Mutations in a minibinder against a MIP18 family-like protein

The target was a eukaryotic MIP18 family-like domain-containing protein.

Target sequence: MELSNPSPEVFERKDTTKRARTRQELGEDVRDAIDALEIFEHVRDVTDPEHPYTLEQLKVVSEDAITVKDKEGIVSVQFTPTVQHCSMATLIGLSLSVKLMQTLPSRFKVDIAVAPGSHTAEAAVNKQLCDKERIAAALENPSLSEMVNNCLKSSYR

Starting binder sequence: PSLEERIEETERRIFEAMRKMSKREFLRRTVEALRKNGINDAIVRMMRRLMKETFDAKSREEFVEAIKEHGRRLPSERFLKMLRAILRELRQ

Computed backbone of the complex, before any changes:
């Protein structure tokens, strides 16, 4: 299979363990709100469909591109494909959507979109990712569903 | 037994161990079991929320049902592995 980006720049995984666990230790009786770090922790280890690297290592996802409004139940994740013509942008978005639907309370609306200006088919990709019904319809395709599951496999370690 | 039946049986056994300890101790052991097994911190936090929200169940059946209502959406084989890790920790 020909890769959209055969030589992507690869970055080191950040160590966020202390930040994540400090919040847990302080909040035993406090509202345990979901924040951008927790969303990032859920998605950072999803693997790219074209490269043997995580979405964090490729800077496809970053904490800075995540917005959480916990009281409103809204999570927004913007992702940046490694190249503007990435043929797998929709698959990445589907994988992010599935991961968060599996791990977040049902009260959350999950909005996954390509970062503005980062992809040549931005509008088309975002249209496919814009609501649960379109995502569910896409995942009725068994080949696509299997590819999504493969991207998520190691993220549940 | 089916995967679903194995999940529910493990949940019932967790309930029996859980009712013998405080909420604080139950949650501490839940977190420790998952961390010992290398589970991602966000998933540990999600599981802690689930166990916190279901701690007040009055029976095995109520506990099993509460878990279904509050967020049992993980892949079933992975969820079972996490429940078994929790149960092992509670029995120590």
């Amino acid at each position: 299979m020909e890769l959209s980006n055969p030589s992507p720049e690869v970055f080191e995984r950040k160590d966020t363990t202390k930040r994540a666990r400090t919040r847990q230790e302080l909040g035993e009786d406090v509202r345990d709100a979901i924040d951008a770090l927790e969303i990032f922790e859920h998605v950072r280890d999803v693997t790219d469909p074209e490269h043997p690297y995580t979405l964090e290592q490729l800077k496809v996802v970053s904490e800075d591109a995540i917005t959480v409004k916990d009281k409103e139940g809204i999570v927004s994740v913007q992702f940046t494909p490694t190249v503007q013509h990435c043929s797998m942008a929709t698959l990445i978005g589907l994988s992010l959507s599935v991961k968060l639907m599996q791990t977040l309370p049902s009260r959350f609306k999950v909005d996954i979109a390509v970062a503005p200006g980062s992809h040549t088919a931005e509008a088309a990709v975002n249209k496919q990712l814009c609501d649960k019904e379109r995502i569910a319809a896409a995942l009725e395709n068994p080949s696509l569903s299997e590819m999504v599951n493969n991207c998520l496999k190691s993220s549940y370690r | 037994p089916s995967l679903e039946e194995r999940i529910e049986e493990t949940e019932r056994r967790i309930f029996e161990a859980m009712r013998k300890m405080s909420k604080r101790e139950f949650l501490r052991r839940t977190v420790e079991a998952l961390r010992k097994n290398g589970i991602n911190d966000a998933i540990v936090r999600m599981m802690r929320r689930l166990m916190k929200e279901t701690f007040d169940a009055k029976s095995r059946e109520e506990f099993v049902e509460a878990i279904k209502e509050h967020g049992r959406r993980l892949p079933s084989e992975r969820f079972l592995k996490m429940l078994r890790a929790i149960l092992r920790e509670l029995r120590q």

All structures and binding effects described here came from computation, not from measurement.

1. R78V came out ahead of the starting design in the prediction and became the parent. In binder helix 5, Arg78 had rested against target Tyr156 and hydrogen-bonded to its backbone. Valine kept only the packing, which suggests that a compact nonpolar side chain was sufficient beside this aromatic residue.

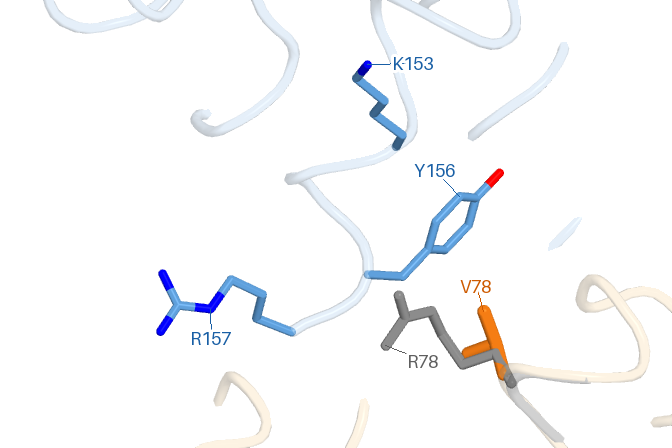
R78V near target Lys153, Tyr156 and Arg157, with the old side chain in gray, the new one in orange and target residues in blue. In every panel, a dashed line is a polar contact in that particular model; the text goes by what most predictions agree on, which may be fewer bonds.

2. A17P with V78S finished level with the parent, which was retained. Binder position 17, in helix 1, made no lasting target contact as either residue. Ser78 only grazed target Tyr156, so close packing at this position appeared dispensable.

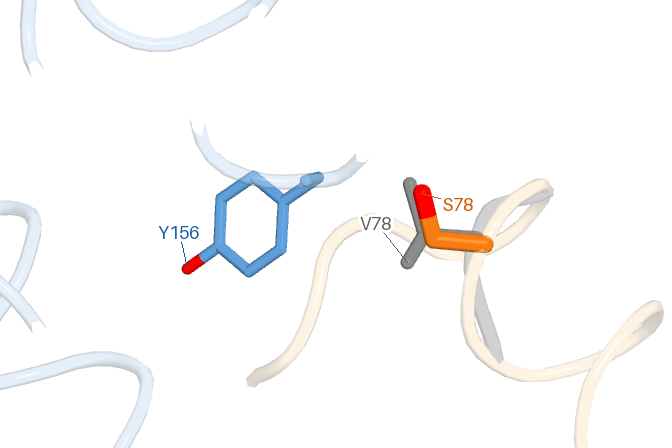
V78S beside target Tyr156.

3. K81E left the prediction essentially unchanged and was not kept. Lys81, in binder helix 5, had no steady partner on the target, whereas glutamate formed a salt bridge with target Arg157. Binder Asn40 meanwhile lost its backbone hydrogen bond to that arginine, possibly offsetting the gain.

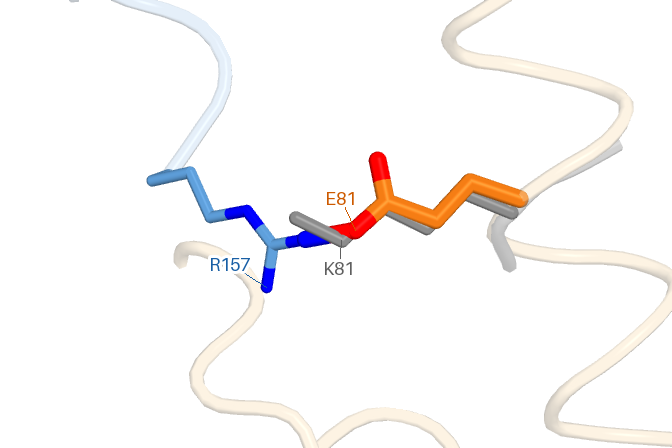
K81E beside target Arg157.

4. R45E and R72P together came out ahead, and both were carried forward. In binder helix 3, Arg45 had formed salt bridges with target Asp32 and Glu38 while lying near the like-charged Arg23. Glu45 instead paired with target Arg31 and hydrogen-bonded to Gln24. Pro72, in a binder loop, merely brushed target Gln102, where Arg72 had made no steady contact. This candidate did not separate the two effects.

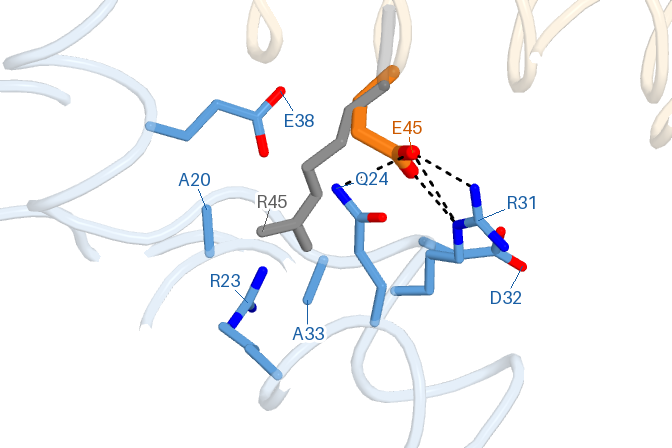
R45E among target Arg23, Gln24, Arg31, Asp32 and Glu38.

5. I39Y with the reversion E45R moved ahead in the prediction and became the new parent. Binder loop residue Ile39 had scarcely reached target Tyr156 and Arg157, but the larger tyrosine packed against Arg157, as aromatic rings often do with arginine. Binder Ile43 also gained contact with that residue, and Arg45 recovered its salt bridges to target Asp32 and Glu38.

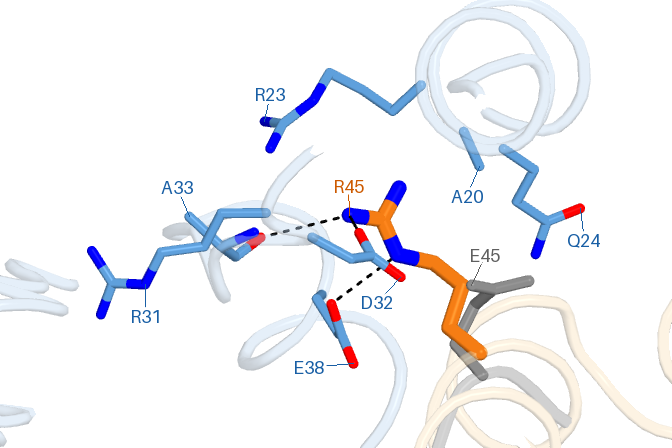
E45R among target Arg23, Gln24, Arg31, Asp32 and Glu38.

6. The candidate carrying P72Y and R73I fell behind the parent and was dropped. In this binder loop, Tyr72 added packing against target Thr103, Leu104 and Pro105. Ile73 kept the backbone bond to target Gln102 but lost arginine's hydrogen bonds to the backbone of target Met101 and Leu104. That loss, or the removal of a loop-stiffening proline, may have outweighed the added packing.

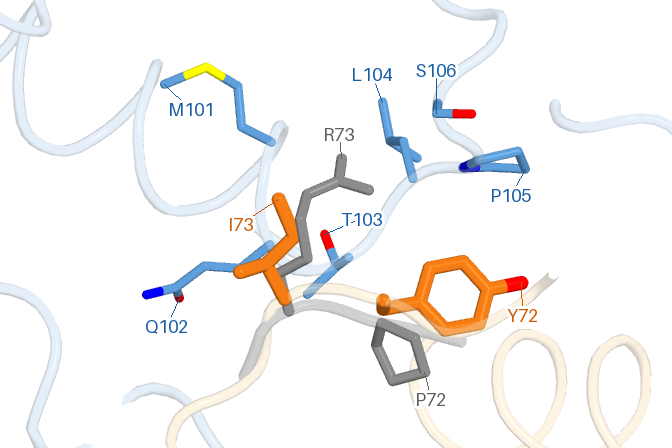
P72Y and R73I along target residues Met101 to Ser106.

7. G38K with D41R made no appreciable difference, and the parent stayed. Binder loop position 38 only skimmed target Arg157 before and after. In binder helix 3, Asp41 had formed a salt bridge with target Arg21 while sitting near the like-charged target Glu41. Arginine paired with that glutamate instead, apparently exchanging one favorable charge pair for another.

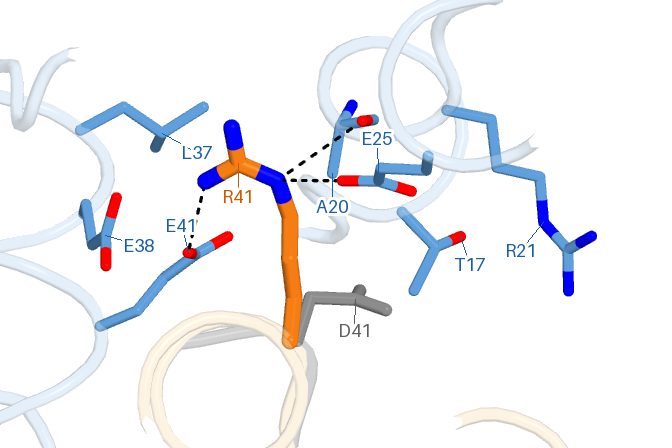
D41R near target Ala20, Arg21 and Glu41.

8. R45E alone came out level with the parent and was not adopted. The binder again traded salt bridges with target Asp32 and Glu38 for pairing with Arg31, so this mixed-charge patch seemed to accept either sign. Because this candidate differed from candidate 4 only by Tyr39, the result pointed to the tyrosine as the source of the gain in candidate 5. Less directly, it suggested a role for Pro72 in candidate 4.

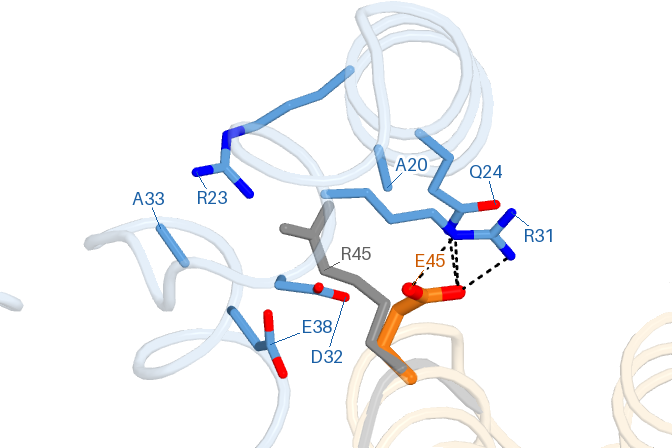
R45E with target Gln24, Arg31, Asp32 and Glu38.

9. With D41R alone, the prediction held steady, and Asp41 was retained. Binder Arg41 stayed against target Ala20 and switched the salt bridge from target Arg21 to Glu41, but also approached the positive target Arg23. Either charge thus met both attraction and repulsion here, which may explain the tie.

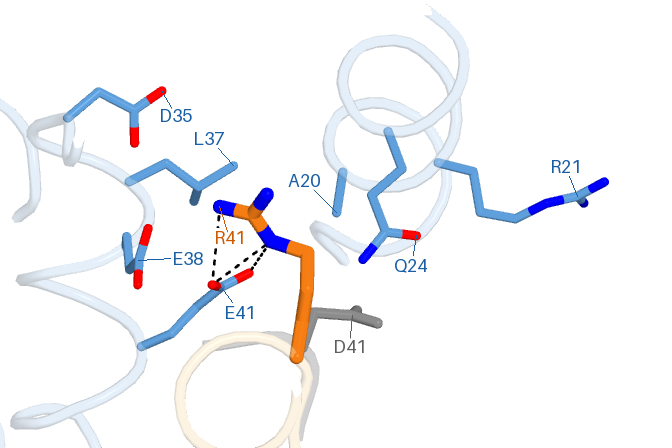
D41R with target Ala20, Arg21, Gln24 and Glu41.

10. R48W and K52G, both in binder helix 3, tied with the parent and were set aside. Arg48 had hardly touched the target loop at Leu26 to Glu28. Tryptophan lay against target Leu26, Gly27, Asp29, Val30 and Asp32 and hydrogen-bonded to the Gly27 backbone. Gly52, however, gave up lysine's hydrogen bonds to the backbone of target Glu28 and Val30. Gains and losses may have cancelled, or neither may have mattered much.

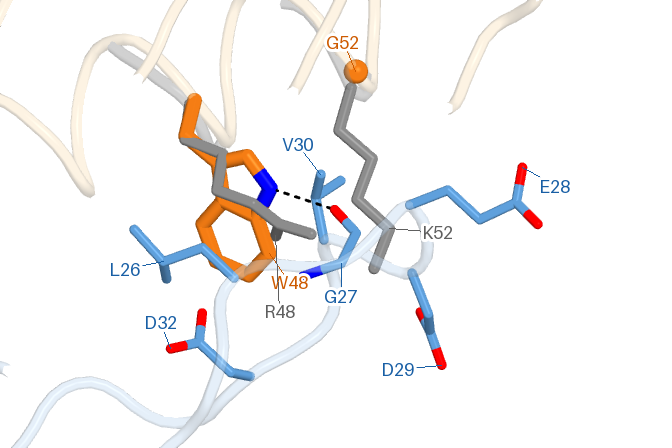
R48W and K52G beside target Leu26 to Val30 and Asp32.

11. D41S with M46V came out neither ahead nor behind, leaving the parent in place. In binder helix 3, serine removed both the salt bridge to target Arg21 and the repulsion from target Glu41. The shorter Val46 barely reached target His42 and Thr103, against which methionine had packed. The contacts did not explain why this looser fit carried no evident cost.

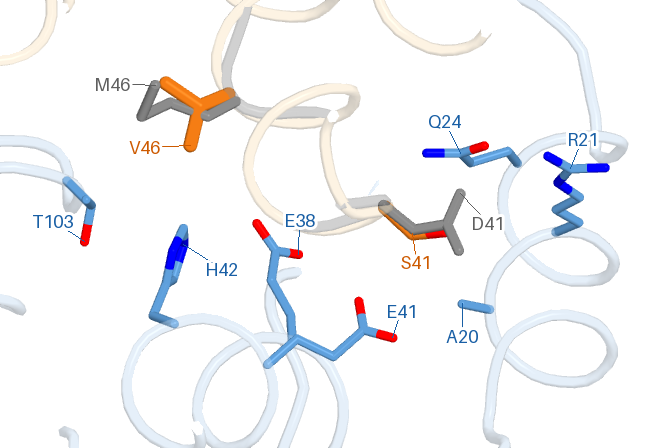
D41S and M46V near target Arg21, Glu41, His42 and Thr103.

12. N40M combined with R73K came out far behind in the prediction and was discarded. Binder loop residue Asn40 had shared a backbone-to-backbone hydrogen bond with target Arg157. Methionine lay against target Glu41 and Arg157 without that bond, and binder Ile43 lost its packing with target Tyr156, perhaps because the loop shifted. In the other mutated loop, Lys73 lacked arginine's hydrogen bonds to the backbone of target Met101 and Leu104.

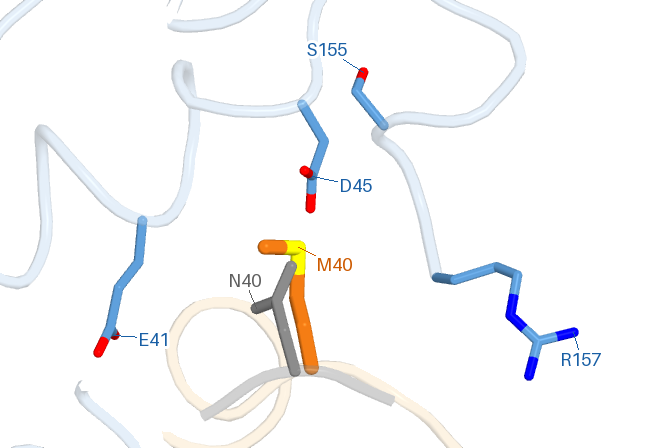
N40M near target Glu41, Asp45, Ser155 and Arg157.

13. K23T and L74F gave a result on a par with the parent and were not carried forward. Lys23, in binder helix 2, had only glancing contact with target Glu28, and threonine had no steady contact. In the binder loop, Phe74 preserved leucine's packing with target Tyr156 and extended it to Gln102 and Thr103. Binder Arg45 lost its salt bridge to target Asp32, possibly masking a benefit.

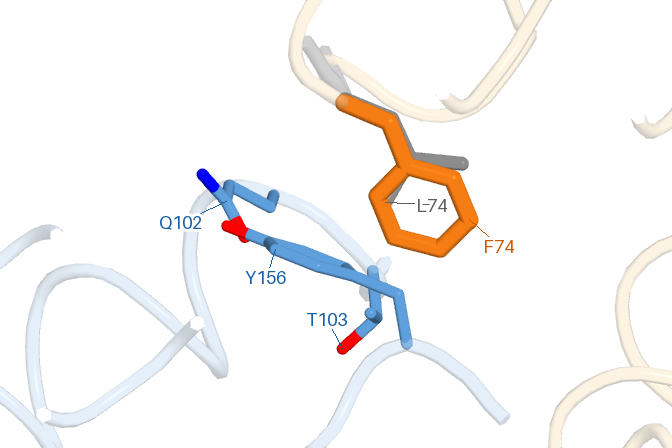
L74F with target Gln102, Thr103 and Tyr156.

14. Y39W with R73K drew level in the prediction, so the parent remained. Binder Trp39 packed against target Arg157 as tyrosine had. Lys73 again kept the backbone bond to target Gln102 while losing those to Met101 and Leu104. Its tolerance here made N40M the likelier cause of the large setback in candidate 12, although neither mutation was tested alone.

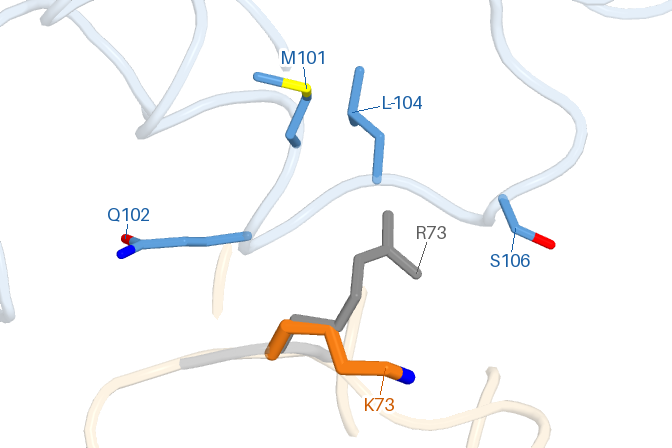
R73K with target Met101, Gln102, Leu104 and Ser106.

15. K52N produced no clear change and was not kept. In binder helix 3, the shorter asparagine lost lysine's packing with target Glu28 and its hydrogen bonds to the Glu28 and Val30 backbone. Those contacts therefore seemed to add little to predicted binding.

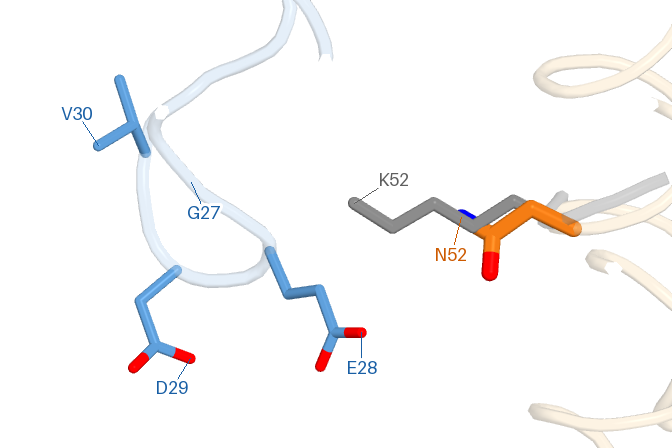
K52N beside target Gly27, Glu28, Asp29 and Val30.

The best design overall was candidate 5, which carried I39Y, R72P and R78V. It came out far ahead of the start in the prediction, with a confidently modelled interface.

Final binder sequence: PSLEERIEETERRIFEAMRKMSKREFLRRTVEALRKNGYNDAIVRMMRRLMKETFDAKSREEFVEAIKEHGPRLPSEVFLKMLRAILRELRQ

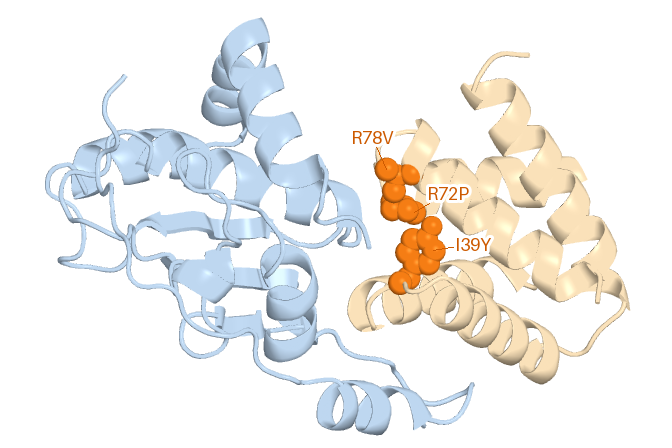
The final complex, with the target in pale blue, the binder in pale orange and side chains that differ from the start as orange spheres.

The predictions favored a binder that enclosed target Tyr156 and Arg157. An aromatic residue at binder position 39 and Asn40 met the arginine, while nonpolar Ile43, Leu74, Pro75 and Val78 met the tyrosine. At position 78, a small side chain fared better than arginine. Beside target Met101 to Leu104, the favored binder loop had Pro72 followed by arginine, with lysine apparently tolerated. Binder helix 3 supplied salt bridges, but positions 41 and 45 accepted either charge, and Lys52 was replaceable. The combinations to avoid were P72Y with R73I and, above all, N40M with R73K, both of which added packing while losing hydrogen bonds to the target backbone.